Reshaping a minibinder against a plant A/B barrel protein

Our target is a stress-response A/B barrel domain-containing protein from flowering plants, possibly just one domain of it: MEFKHLCLVRFKEGVVVEDIIEELTKLAAELDTVKFFGWGKDVLNQEALTQGFTHVFSMSFASAEDLAAYMGHEKHSAFAATFMAVLDKVVVLDFPFVVAKPAPSPEAA

Our starting binder has 66 residues: GMSPAEMREYLLSMEFYPKMSDRMKKIYLKFVENFVKNAKKMDEEPVEAEMEYGVAFYEKYVELNQ

The predicted pose of the binder on its target:
Amino acid sequence: MEFKHLCLVRFKEGVVVEDIIEELTKLAAELDTVKFFGWGKDVLNQEALTQGFTHVFSMSFASAEDLAAYMGHEKHSAFAATFMAVLDKVVVLDFPFVVAKPAPSPEAA
Amino acid sequence: GMSPAEMREYLLSMEFYPKMSDRMKKIYLKFVENFVKNAKKMDEEPVEAEMEYGVAFYEKYVELNQ
Repeated sequence: MEFKHLCLVRFKEGVVVEDIIEELTKLAAELDTVKFFGWGKDVLNQEALTQGFTHVFSMSFASAEDLAAYMGHEKHSAFAATFMAVLDKVVVLDFPFVVAKPAPSPEAA
Repeated sequence: GMSPAEMREYLLSMEFYPKMSDRMKKIYLKFVENFVKNAKKMDEEPVEAEMEYGVAFYEKYVELNQ
């Protein structure tokens, strides 16, 4: 069962967001527990709709146990200190992920 | 704020800790040690938020596996 770790964030003013994203991308690539990592920047720019969040970070794990191991990994813990320090606000959602409409295969697309 | 020793003691005093399997205890102890090691690099508010998140996650995981 896929388990998702989703973060919505707003970065503090003056943060070089590209550097933070590069560091997180490297961390995700180094840790086998992370089965998927993706991110995006909001394009709406409508604070009433976005609640002030600007970026979304999404990771997938094979299980809640794999997320627990990720949380405790030394490389994650070192990055988390840097990451949390540069945020004005953050929301974290951890949940078993339900696929209701699977993606089409590459050949069918 | 909490000293590193106080943070470790707090995290190891959680009621869910003795309920964990041996495998999960090993994982949680690794989280505790790495969190405390890195907490001095953070302002007090981010430390408290990260600690609260960690406690809530591991507590819920134990509850769901009882």

The site is mostly a helical stretch of the target, from Ala64 to Ala85, with Phe3, His5, Val92 and Asp94 on neighboring strands. The binder's second helix runs along target Glu65, Gly72, Glu74 and Ser77, while its third brings aromatic side chains to target Ala64, Ala68 and Met71. Every structure and outcome here is a model's prediction, untested by experiment. Each variant carries one swap and is compared with the reference, the best design up to that point.

We begin on the third helix with Gly54→Asp. This variant's predicted affinity sinks far below the reference. The glycine only grazes target Met71, and with aspartate the model cannot place the binder confidently. There may be too little room, and too little water, for a charged group beside that methionine.

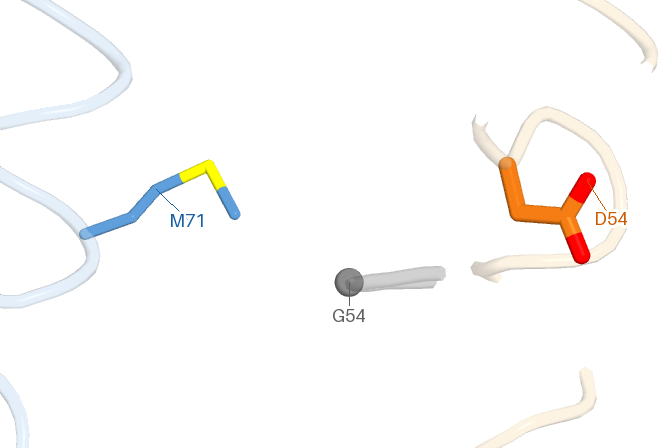
Gly54→Asp laid onto the reference pose near target Met71, with the old residue gray, the new one orange and the target's residues blue. Only one of the repeated predictions is pictured each time, with dashes for its possible hydrogen bonds; the text counts only contacts that most of the models share.

Next is Tyr53→Trp, which on this prediction would make binding weaker. The tyrosine lies against target His5, Met71, Val92 and Asp94, hydrogen bonding to both His5 and Asp94. Tryptophan keeps the Asp94 bond and reaches target His76, but gives up the bond to His5. The larger ring presumably fits this partly polar pocket less well.

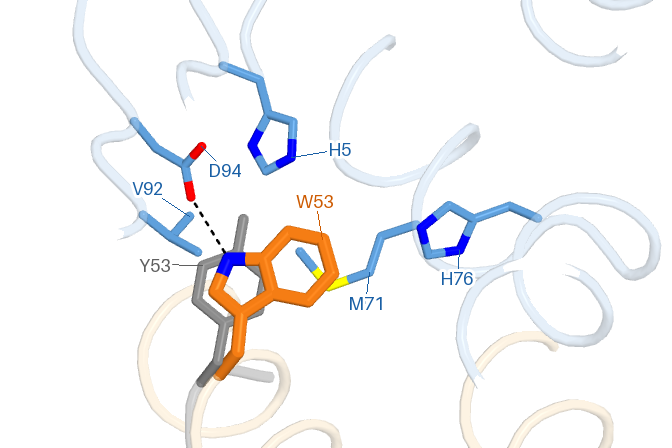
Tyr53→Trp among target His5, Met71, His76, Val92 and Asp94.

Under Phe57→Val, modelled binding is impaired. The phenyl ring covers target Leu67, Ala68, Met71 and Asp94, whereas valine just brushes the last two. Binder Ile27 also loses target Glu65. A short, branched side chain is still greasy, but it apparently cannot reach far enough to fill this space.

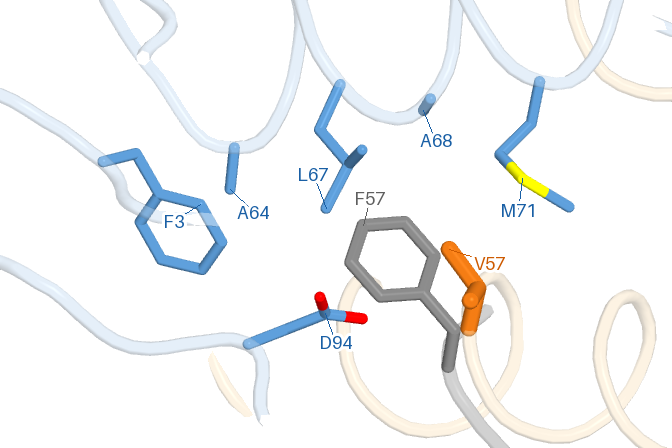
Phe57→Val with target Phe3, Ala64, Leu67, Ala68, Met71 and Asp94.

Here's the takeaway for Tyr61→Asn: predicted binding deteriorates sharply. The tyrosine rests on target Ala64, and the variant has no dependable pose. One alanine looks like a modest contact, but a broad ring can shelter that surface from water in a way a small amide probably cannot.

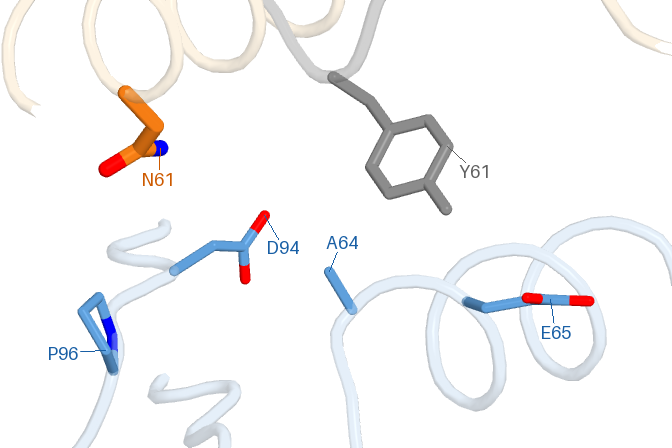
Tyr61→Asn laid onto the reference pose, with target Ala64, Glu65, Asp94 and Pro96.

The Tyr58→Asp variant's computed affinity falls well below the reference. This tyrosine does two jobs, lying against target Ala68 and Met71 and hydrogen bonding to the Ala68 backbone. With aspartate, no convincing complex emerges. A short carboxylate is likely a poor substitute on both counts, since it offers little nonpolar surface and cannot donate a hydrogen bond.

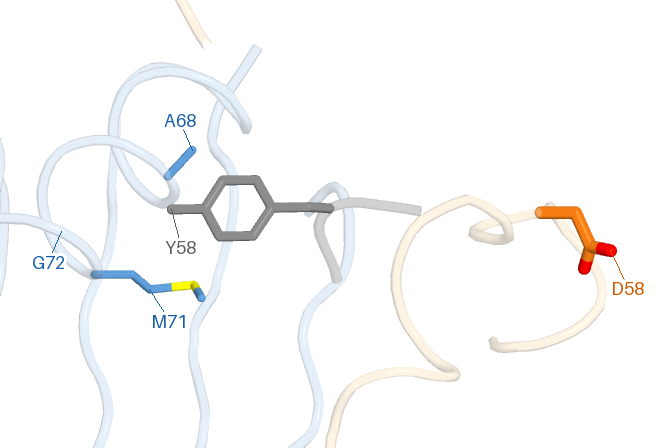
Tyr58→Asp laid onto the reference pose beside target Ala68, Met71 and Gly72.

On the second helix, Phe35→Tyr is predicted to make binding weaker. The phenylalanine only skims target Ser77, and tyrosine makes no lasting target contact. Yet the pose shifts: binder Ile27 leaves target Glu65, and binder Phe31 leaves target Met71 and Gly72. I would infer that position 35 helps set how the binder's helices sit.

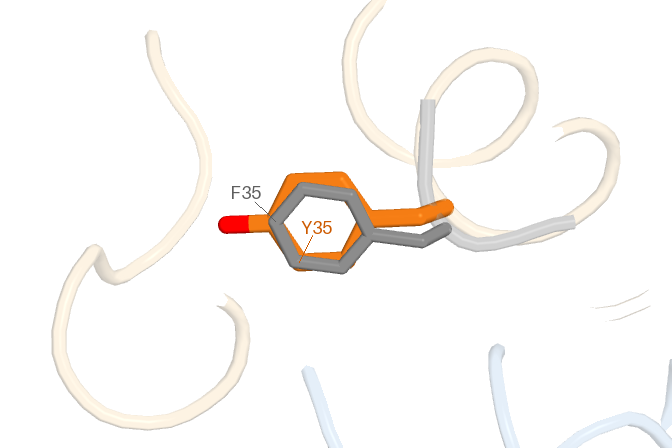
Phe35→Tyr, with no target residue close enough to be drawn.

With Asn34→Asp, expected binding is severely impaired. The asparagine hydrogen bonds to the backbone of target Gly72 and lies against target Glu74, while the variant cannot be placed reliably. The two side chains have almost the same shape, so the likely trouble is chemical: aspartate removes a hydrogen bond donor and puts a negative charge beside a glutamate.

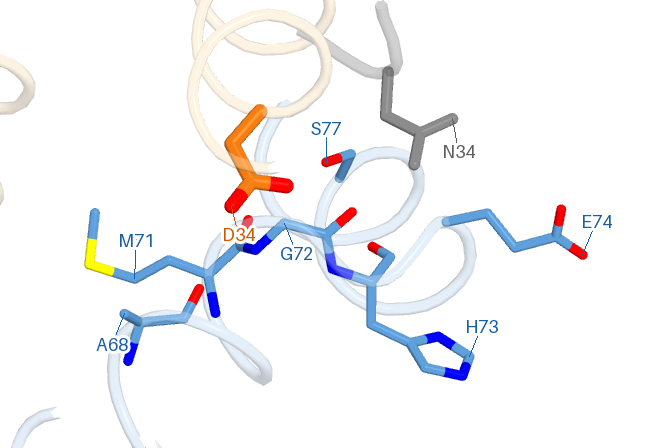
Asn34→Asp laid onto the reference pose, with target Ala68, Met71, Gly72, His73, Glu74 and Ser77.

For Pro46→Phe, early in the third helix, the prediction is that binding deteriorates. Both residues touch target Met84, so the big ring gains no new partner. Meanwhile, binder Ile27 loses target Glu65 and binder Phe31 loses target Met71. Bulk at this end may disturb the seating farther along.

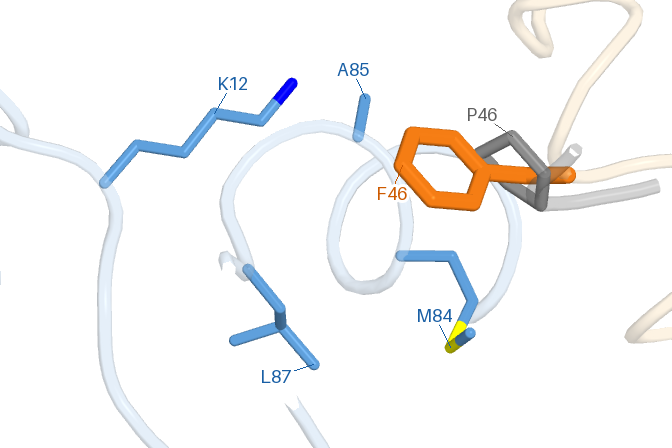
Pro46→Phe near target Lys12, Met84, Ala85 and Leu87.

The Asn38→Ser variant's predicted affinity stays about level with the reference, which we keep. Asparagine lies against target Ser77 and Ala78. Serine still touches Ser77 and hydrogen bonds to the backbone of both. The new bonds seem to offset the smaller contact surface.

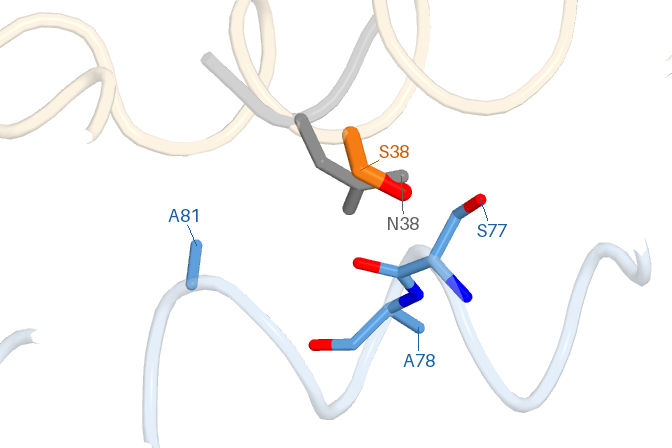
Asn38→Ser beside target Ser77, Ala78 and Ala81.

According to the model, Arg23→Tyr would make binding weaker. Arginine lies along target Glu65 and forms a salt bridge with it. Tyrosine keeps contact and makes a hydrogen bond, but binder Ile27 loses that glutamate and binder Phe31 loses target Met71. A neutral hydroxyl appears to be an incomplete replacement for the opposite charge.

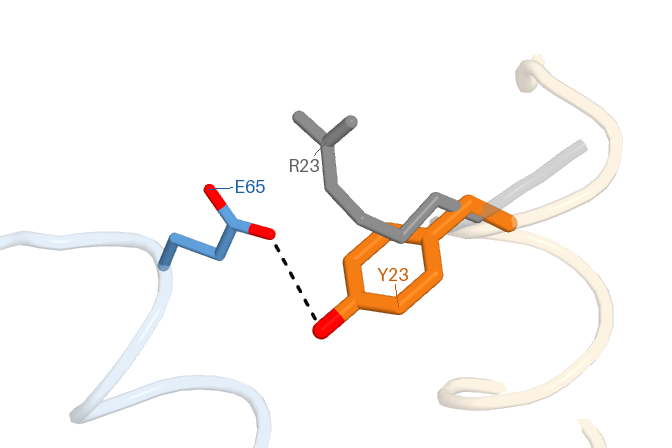
Arg23→Tyr facing target Glu65.

Under Tyr61→Lys, predicted binding is greatly impaired. The ring over target Ala64 is gone, and the model settles on no trustworthy pose. You might expect lysine to suit the nearby target Glu65, but, like asparagine, it lacks the flat surface this position seems to need.

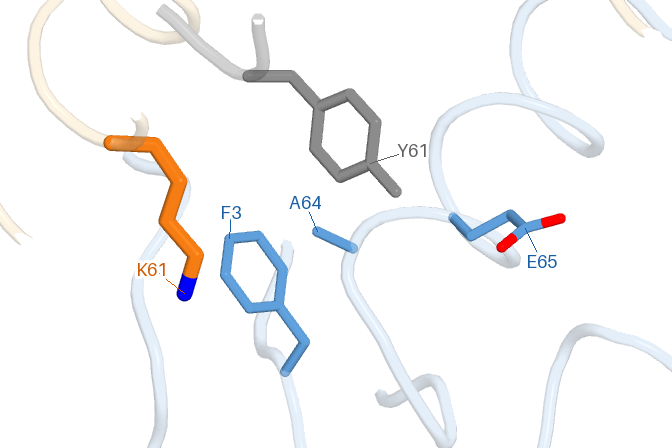
Tyr61→Lys laid onto the reference pose near target Phe3, Ala64 and Glu65.

Here's the takeaway for Phe31→Tyr: computed binding improves greatly, and this variant becomes the reference. Both rings lie on target Met71 and Gly72, where the glycine's lack of a side chain lets a ring come close. The added hydroxyl shows no hydrogen bond to the target, although binder Glu50 now touches target Met84. A subtle reseating is possible, but the contacts don't explain a gain this large.

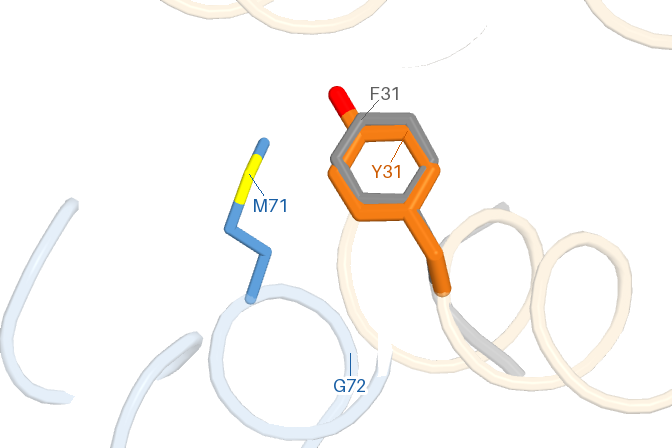
Phe31→Tyr against target Met71 and Gly72.

With Tyr31 in place, we try Ala49→Phe. Its predicted affinity drops far below the reference. Alanine makes only glancing contact with target Met84, and phenylalanine leaves the binder without a credible pose. The ring probably needs more room than exists here, so a light contact need not mean a cavity waiting to be filled.

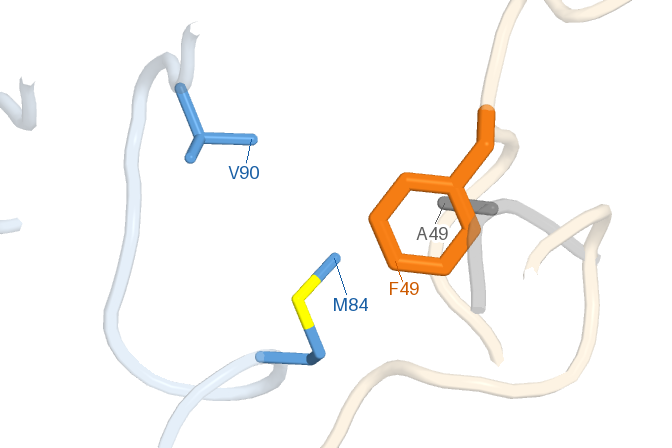
Ala49→Phe laid onto the reference pose near target Met84 and Val90.

On this prediction, Pro46→Asn would make binding stronger, and it joins Tyr31 in the reference. Proline now touches target Met84 and Ala85, while asparagine keeps only Met84. Binder Lys41 gains target Ala81, and binder Tyr53 loses its hydrogen bond to target His5. That trade doesn't clearly explain the gain. Perhaps a small polar residue lets this end of the helix settle in a way that neither proline nor bulky phenylalanine allows.

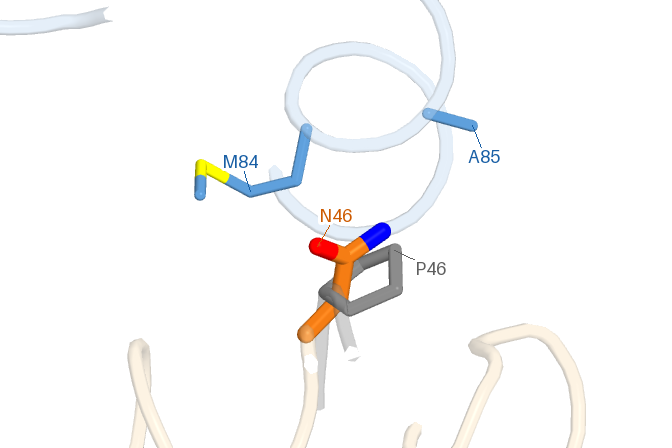
Pro46→Asn beside target Met84 and Ala85.

Modelled binding under Tyr53→Glu is heavily impaired. The tyrosine still lies against target Met71, Val92 and Asp94 and hydrogen bonds to Asp94, whereas the variant has no reliable pose. Glutamate would bring like charges together and strip the ring from two nonpolar neighbors. Taken with tryptophan, this suggests that both size and chemistry matter here.

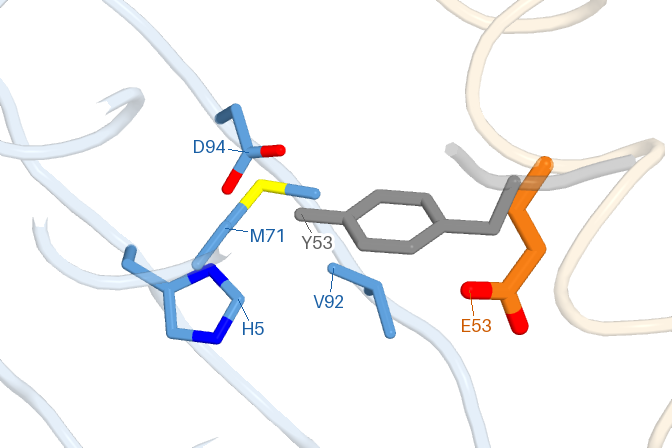
Tyr53→Glu laid onto the reference pose among target His5, Met71, Val92 and Asp94.

For Val36→Ile, predicted binding holds steady, and the reference keeps its valine. Neither residue makes a persistent contact with the target. One extra carbon on a similarly branched side chain, away from the interface, seems to change little.

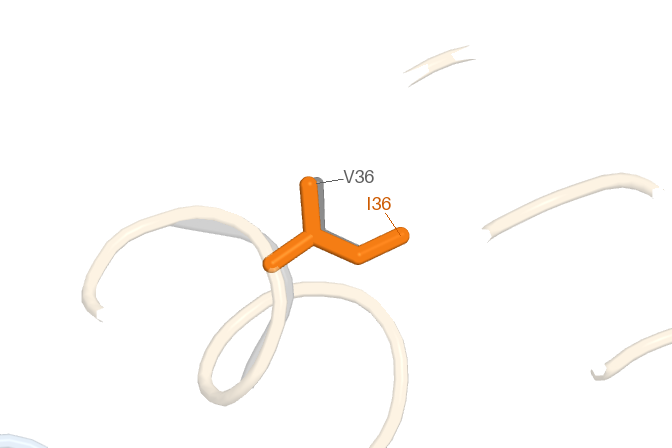
Val36→Ile, with no target residue near enough to be shown.

The Tyr31→Arg variant's expected affinity sinks far below the reference. Arginine touches target Gly72, just as tyrosine does in this reference. The losses are elsewhere: binder Glu50 leaves target Met84, binder Tyr61 leaves target Ala68, and binder Leu64 leaves target Phe3. A ring at position 31 may support the wider interface in a way a flexible, charged chain cannot.

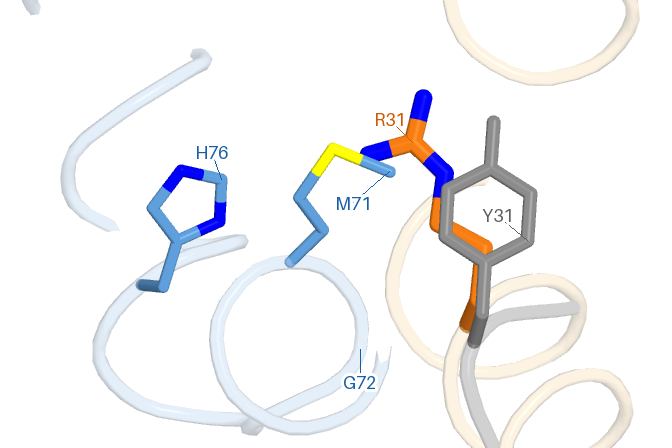
Tyr31→Arg with target Met71, Gly72 and His76.

Phe35→Ile would, by the model's account, make binding much weaker. The faint contact with target Ser77 disappears and the second helix rearranges its contacts. Binder Met24 gains target Ala68, and binder Asn34 and Asn38 make new contacts with Ser77, but binder Ile27 loses target Glu65 and Ala68, and binder Tyr31 loses target Gly72. As with tyrosine here, the effect looks indirect, suggesting that phenylalanine's particular shape supports the helix.

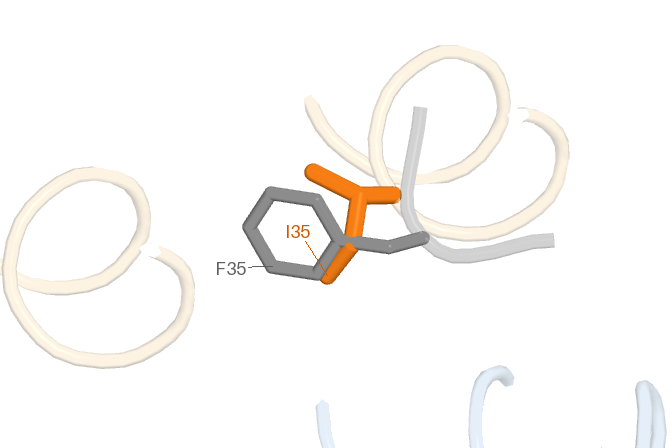
Phe35→Ile, with no target residue within drawing range.

Under Tyr61→Glu, predicted binding is impaired. In this reference, the tyrosine covers target Ala64, Glu65 and Ala68 and hydrogen bonds to Glu65. Glutamate keeps only Ala64 and puts its charge near Glu65. Binder Met24 picks up Glu65, binder Ile27 trades it for target Ala69, and binder Leu64 loses target Phe3. Repulsion may contribute, but since asparagine and lysine also fare poorly, the missing ring is the likelier common cause.

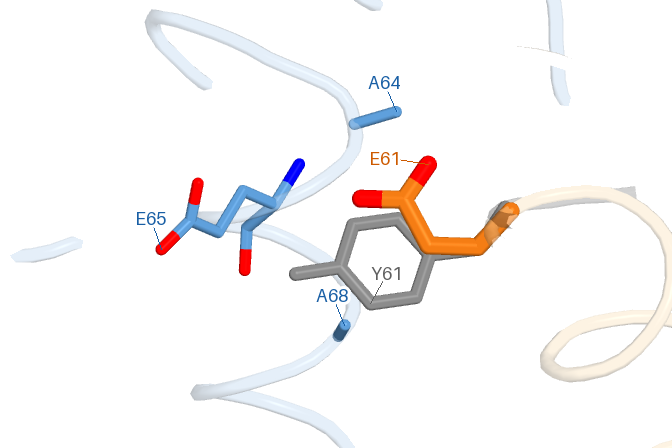
Tyr61→Glu beside target Ala64, Glu65 and Ala68.

The best design overall therefore carries Phe31→Tyr and Pro46→Asn. It has a confidently modelled interface and is predicted to bind far better than the start: GMSPAEMREYLLSMEFYPKMSDRMKKIYLKYVENFVKNAKKMDEENVEAEMEYGVAFYEKYVELNQ

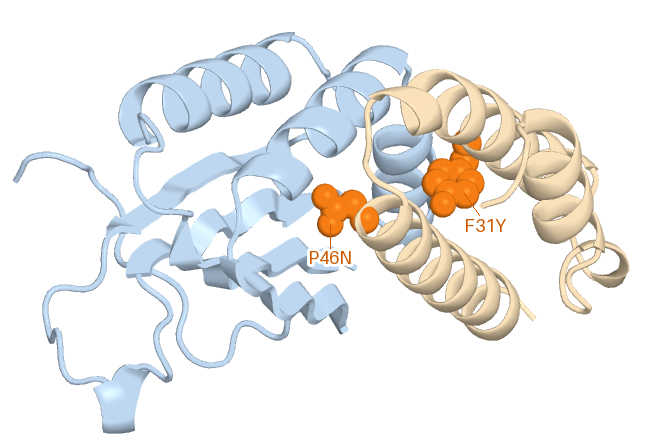
The final complex, with the target pale blue, the binder pale orange and the side chains that differ from the start as orange spheres.

So what does this target want? The predictions favor aromatic cover for its stretch from Ala64 to Gly72. On the binder, that means phenylalanine at 57 over target Leu67, Ala68 and Met71, and tyrosines at 31, 58 and 61. It also means tyrosine at 53, where the ring meets target Met71 and Val92 and the hydroxyl can pair with target Asp94.

Around those rings, the predictions favor polar partners suited to an acidic surface. Binder Arg23 pairs with target Glu65, binder Asn34 bonds to the backbone of target Gly72, and in the final model binder Lys37 forms a salt bridge with target Glu74. Near target Met84, small residues are preferred, with asparagine at binder position 46 and alanine at 49. Position 38 accepts asparagine or serine, and 36 accepts valine or isoleucine.

The predictions argue against acidic side chains at binder positions 34, 53, 54, 58 and 61, against large rings at 46 and 49, and against trading the interface rings for short or charged residues. They also favor keeping binder Phe35, which hardly meets the target but appears to hold its neighbors where they can.